Mutating a minibinder against the Gnk2-homologous domain of At4g11521

The target was the Gnk2-homologous domain of At4g11521, a putative cysteine-rich receptor-like protein kinase from Arabidopsis thaliana: QTCFNGYFKPNGTYDLNRRRILSSLASKVTAHNGFYSSTIGQNPNQMFIISMCIPGTKPERCSDCIKGSTDGLLRSCPNQTVGYVWPDCCMVRYSNISF

The starting design was a 69-residue minibinder: SMTLSEVLRRIDEMKEAALRRGGLTEQQIQEVGFEMVTLVARNFRGPESDINKLLAAIFRAVRRLRAAQ

Structure prediction before any mutation:
Amino acid sequence: QTCFNGYFKPNGTYDLNRRRILSSLASKVTAHNGFYSSTIGQNPNQMFIISMCIPGTKPERCSDCIKGSTDGLLRSCPNQTVGYVWPDCCMVRYSNISF
Amino acid sequence: SMTLSEVLRRIDEMKEAALRRGGLTEQQIQEVGFEMVTLVARNFRGPESDINKLLAAIFRAVRRLRAAQ
């Protein structure tokens, strides 16, 4: 995983937005045929999410890859405003900067 | 916005430039892959089937870069 850019207050609004979308991301990606992009919250706590699975990946495998990735980001990026990971079959990125 | 063909060509150009540079770390490869994803998100509007073609091309490019190291 890679974490960078600024820092947010733990358990502040940005952190809550981040946790909310990361916890539901696997279901959103699988429901959107393996590609999901969205904006969560409002300034100054607005965040942007993008995530995908390799096309053709079975929904369960896609879900498992995303869940592992989001769990890893929460552990490795405890308070950074940008984080991303790219395992072989999926990717996840959250950011306070619009894509 | 860009057409499907234009985005595919740009992805291929980014991959080839990275291959010519050589010596990329895993983090640098992921940054190149993310730049390709950002290119799609910013520039392409089209049906899901075309999005899937672009995503497949991006994953192939990242795998190619990883294999070259």

The site combined target strand residues, including F35, I50, M52, Y84 and R93, with loop residues such as N33, P55, W86, D88 and F99. The binder met it with helices 2 and 3. All structures and binding effects here came from a prediction model and were not measured. Each variant was built on the best design so far, called the reference, and compared with it.

Variant 1. The mutation F34→L, in binder helix 2, replaced a ring that packed against target R93 and F99. Its predicted effect was much weaker binding. The model could not place the variant on the target with confidence, so the starting design may have depended on the ring's broad surface.

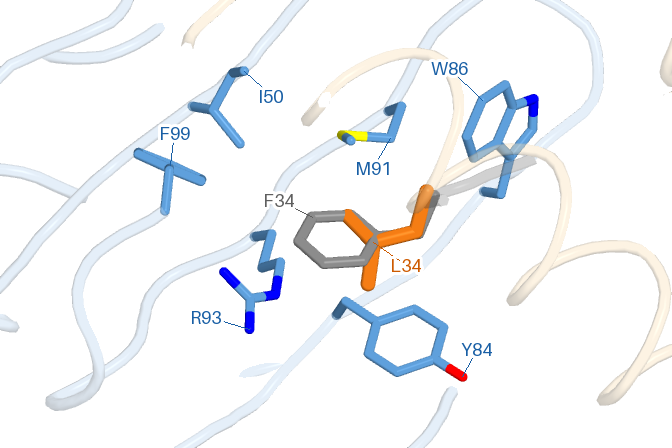
F34→L, with the old side chain in gray, the new one in orange and target I50, Y84, W86, M91, R93 and F99 in blue. In every panel, a dashed line is a polar contact in that particular model; some don't hold up in repeat predictions, and the text doesn't count them.

Variant 2. In helix 3, F59→V shrank a side chain that lay against target M52, C53, I54, W86, C89 and C90. The variant was predicted to roughly match the reference. Valine reached only I54, while binder V37 traded target M52 for M91 and binder A56 lost target P55. The contacts did not explain why so much packing could go at so little cost.

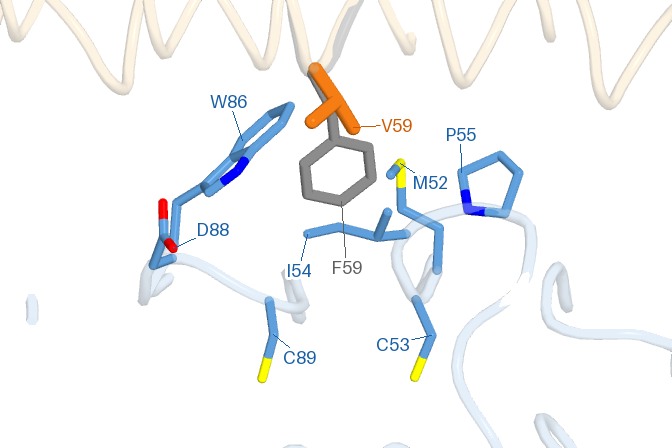
F59→V beside target M52, C53, I54, W86 and C89.

Variant 3. Q27→Y put an aromatic ring in helix 2, where glutamine had only grazed target T2 and Y84. The modelled association was weaker than in the reference. Yet tyrosine packed against target T2, F4 and Y84, and binder F34 gained target I50. Extra contact evidently did not guarantee a better fit.

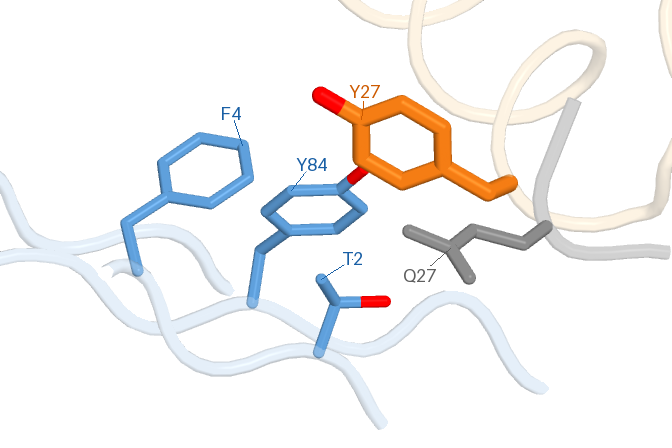
Q27→Y near target T2, F4 and Y84.

Variant 4. R66→N, in helix 3, removed an arginine that hydrogen-bonded to the backbone of target W86 and formed a salt bridge with target D88. This variant was predicted to bind far less strongly than the reference. No reliable binding arrangement emerged. Short, neutral asparagine presumably lacked the reach and charge to hold that loop.

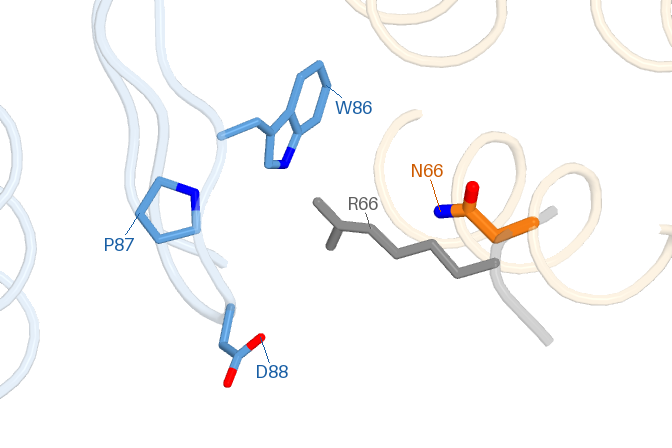
R66→N opposite target W86, P87 and D88.

Variant 5. F34→W enlarged the binder ring resting on target R93 and F99. The expected effect was a large loss of binding. As with leucine, the model settled on no trustworthy complex. The indole may have been too bulky, and in this design the position seemed sensitive to shape.

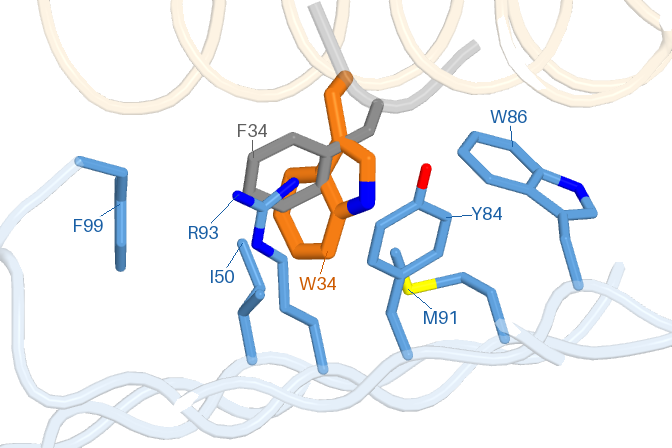
F34→W among target I50, Y84, W86, M91, R93 and F99.

Variant 6. F59→Y added a hydroxyl to the binder ring nestled between target M52, I54, W86 and the nearby cysteines. The reference was predicted to be much the better binder. Tyrosine kept target M52, C53, I54 and C89 and hydrogen-bonded to the C90 backbone, but lost its packing on W86 and C90. Since valine was tolerated, the trouble was probably fitting a polar tip into a largely nonpolar space.

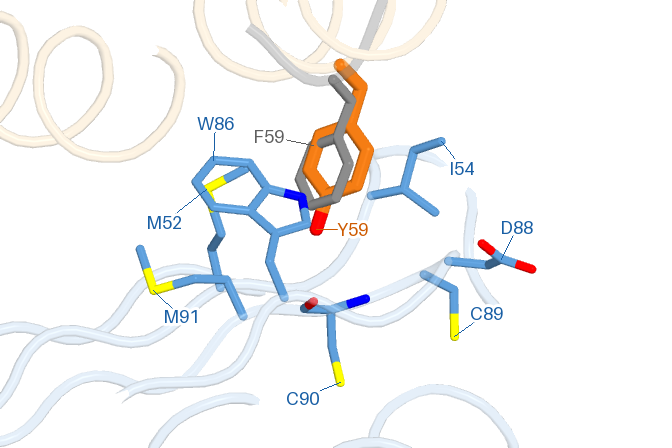
F59→Y with target M52, I54, W86, C89 and C90.

Variant 7. R66→L exchanged the binder's link to the target W86 backbone and D88 for a nonpolar side chain. The computed hold on the target was weaker than the reference's. Leucine, which suits a helix but offers neither charge nor a side-chain hydrogen bond donor, made no lasting contact with the target.

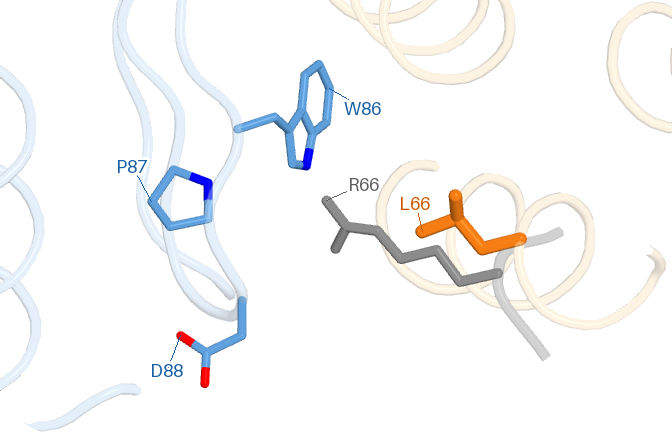
R66→L facing target W86, P87 and D88.

Variant 8. R66→F put a ring in place of the same arginine, the partner of target W86 and D88. The variant was predicted to bind less strongly than the reference. Phenylalanine also found no stable partner. Together, the mutations here suggested that the loop called for a long, positive donor, and that bulk was no substitute.

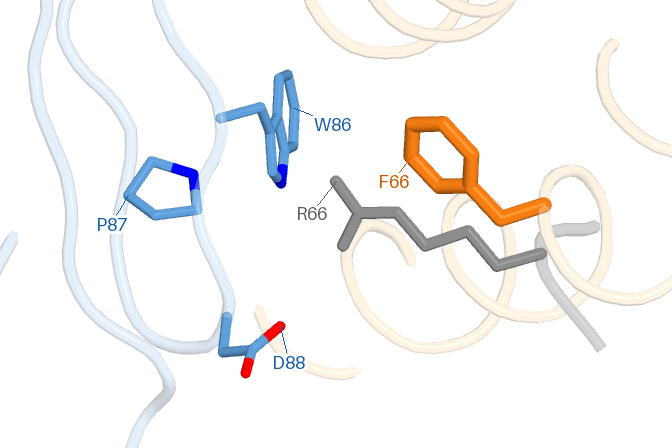
R66→F alongside target W86, P87 and D88.

Variant 9. G33→A added a methyl group in helix 2, where glycine had just brushed target W86. The predicted result was weaker binding. Alanine did pack against W86, and it normally stabilizes helices better than glycine, but it may have crowded the tryptophan here.

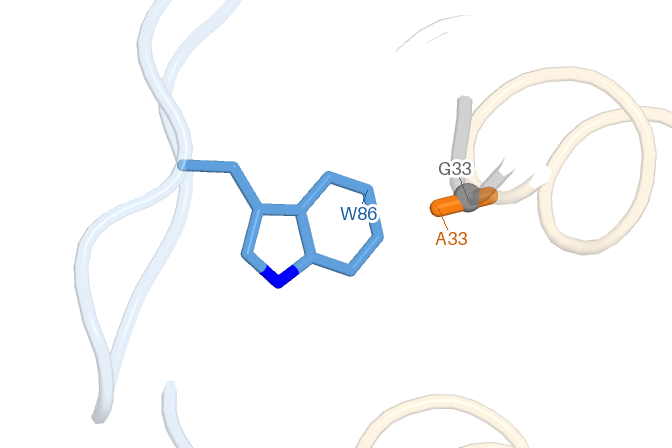
G33→A next to target W86.

Variant 10. E48→F, in helix 3, replaced a glutamate that packed against target N33 and hydrogen-bonded to it. In the prediction, the variant about equalled the reference. Phenylalanine kept the packing without the hydrogen bond, suggesting that the bond was worth little or that the ring compensated.

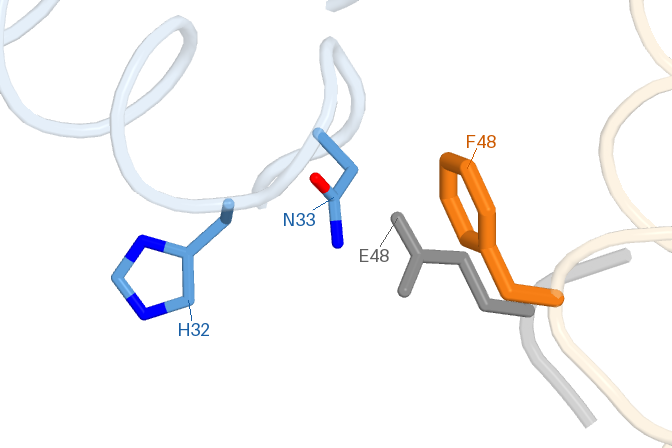
E48→F near target H32 and N33.

Variant 11. R42→K, in helix 2, changed a residue that lay against target F99 and hydrogen-bonded to its backbone. Modelled binding was about as strong as in the reference. Lysine preserved both interactions, so either long, positive side chain seemed to serve.

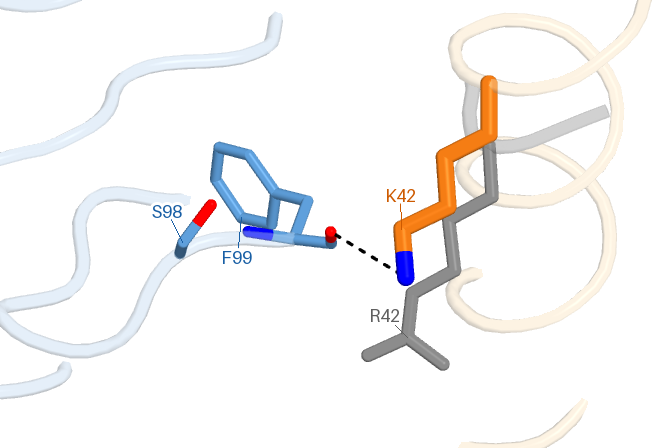
R42→K beside target S98 and F99.

Variant 12. Q27→V placed a small, branched side chain where the binder's glutamine skimmed target T2 and Y84. The variant was expected to bind about as well as the reference. Valine touched them just as lightly. This edge position apparently contributed little, although it had not suited tyrosine.

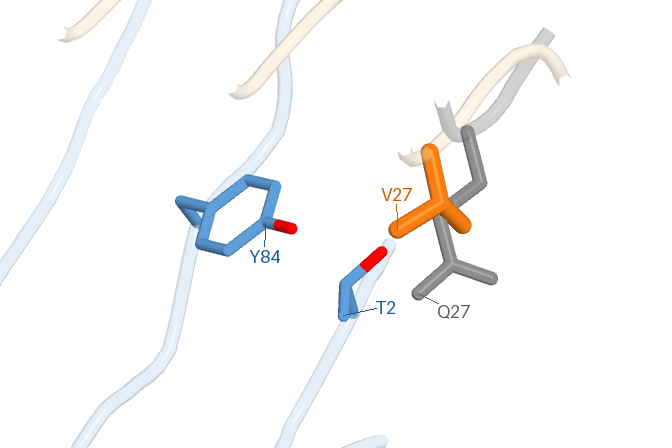
Q27→V near target T2 and Y84.

Variant 13. N52→Q lengthened a helix 3 side chain that packed against target P55. The predicted effect was stronger binding. Glutamine hydrogen-bonded to the backbone of target N33, probably because the extra methylene brought its amide within reach. It left P55, which binder F59 now touched. The variant became the reference.

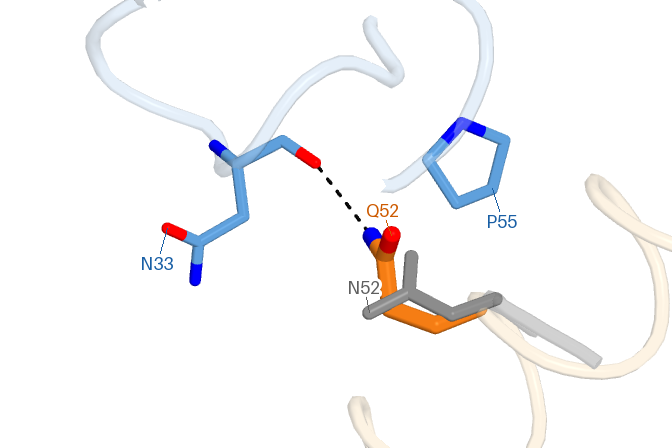
N52→Q with target N33 and P55.

Variant 14. L55→I, in helix 3, reshaped the side chain lying on target F35, M52 and P55. The variant was predicted to outperform the reference. Isoleucine kept the same partners, while packing on target P55 passed from binder F59 to binder Q52. Branching nearer the backbone may have fitted this nonpolar patch more snugly. The mutation was carried forward alongside N52→Q.

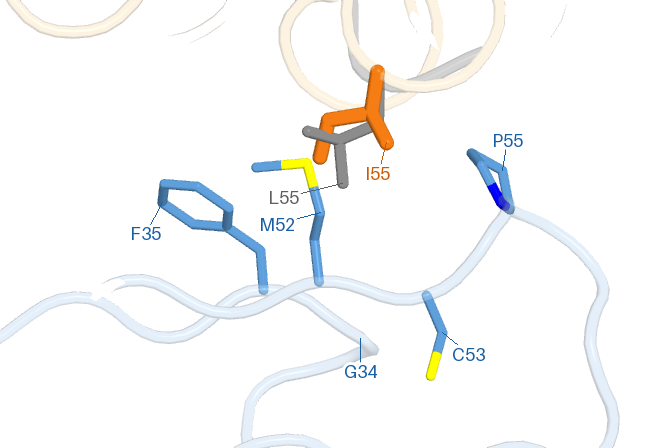
L55→I against target F35, M52 and P55.

Variant 15. I55→R brought a charge to the binder position covering target F35, M52 and P55. The modelled association was weaker than in the reference. Arginine kept those contacts, added target G34 and hydrogen-bonded to the backbones of target N33, G34 and C53, while binder Q52 lost P55. The new bonds probably did not repay the cost of stripping water from a charge over a nonpolar patch.

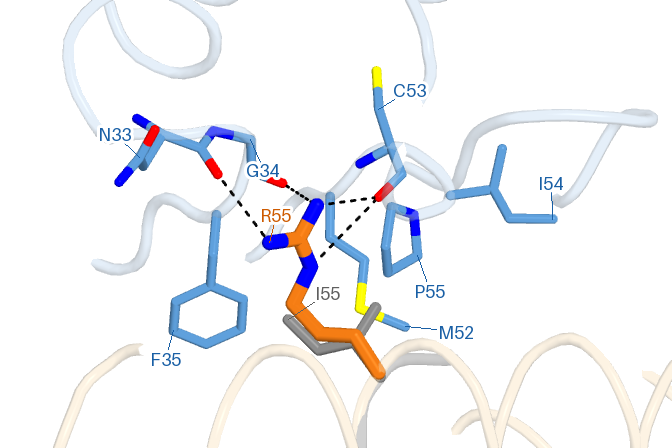
I55→R with target N33, G34, F35, M52, C53 and P55.

Variant 16. F34→L again replaced the binder ring on target R93 and F99, now in a design carrying Q52 and I55. The variant was predicted to bind more strongly than the reference. Leucine packed against target Y84, W86 and R93, and binder T38 gained a hydrogen bond to R93, though binder E31 stopped packing on Y84. The mutation was kept. The contrast with variant 1 suggested that a better-anchored helix 3 let helix 2 settle around the smaller side chain.

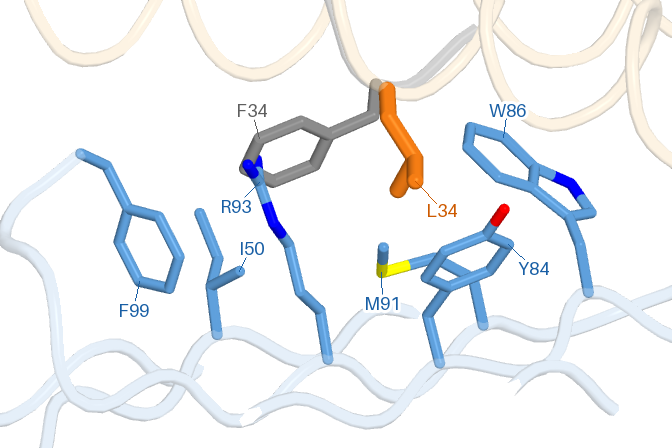
F34→L in the Q52 and I55 background, among target Y84, W86, R93 and F99.

The best design combined F34→L, N52→Q and L55→I, had a confidently modelled interface and was predicted to bind far better than the start: SMTLSEVLRRIDEMKEAALRRGGLTEQQIQEVGLEMVTLVARNFRGPESDIQKLIAAIFRAVRRLRAAQ

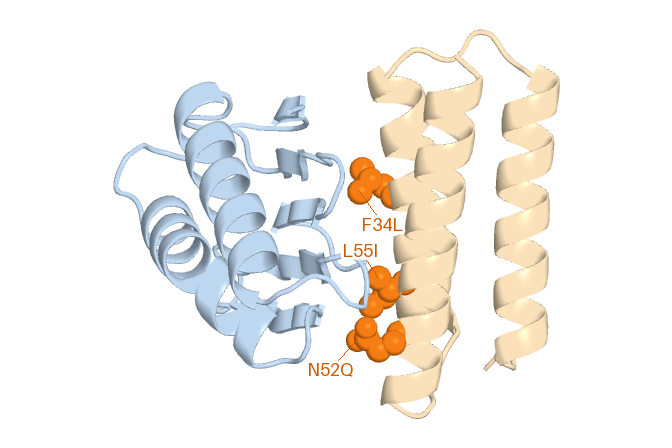
The final complex, with the target in pale blue, the binder in pale orange and the mutated side chains as orange spheres.

Overall, the predictions favored close, mostly nonpolar packing around target W86 and M52, provided by binder Q30, L34, V37, I55, I58, F59 and V62. Binder position 55 did best with isoleucine, and position 59 accepted phenylalanine or valine. Leucine at 34 was favored only once Q52 and I55 were present, so a mutation's value could depend on the rest of the design.

Around that core, the predictions favored polar side chains long enough to reach the target backbone: binder Q52 for target N33, and binder R66 for target W86. In the final model, binder R63 alone kept a salt bridge to target D88, while binder E31 and T38 hydrogen-bonded to target Y84 and R93. Binder positions 42 and 48 allowed some freedom.

The predictions argued against replacing binder R66 with a neutral residue, putting a charge at 55 or a hydroxyl on the ring at 59, and adding bulk as with Y27, A33 or W34. Fit and suitable chemistry appeared to matter more than additional contacts.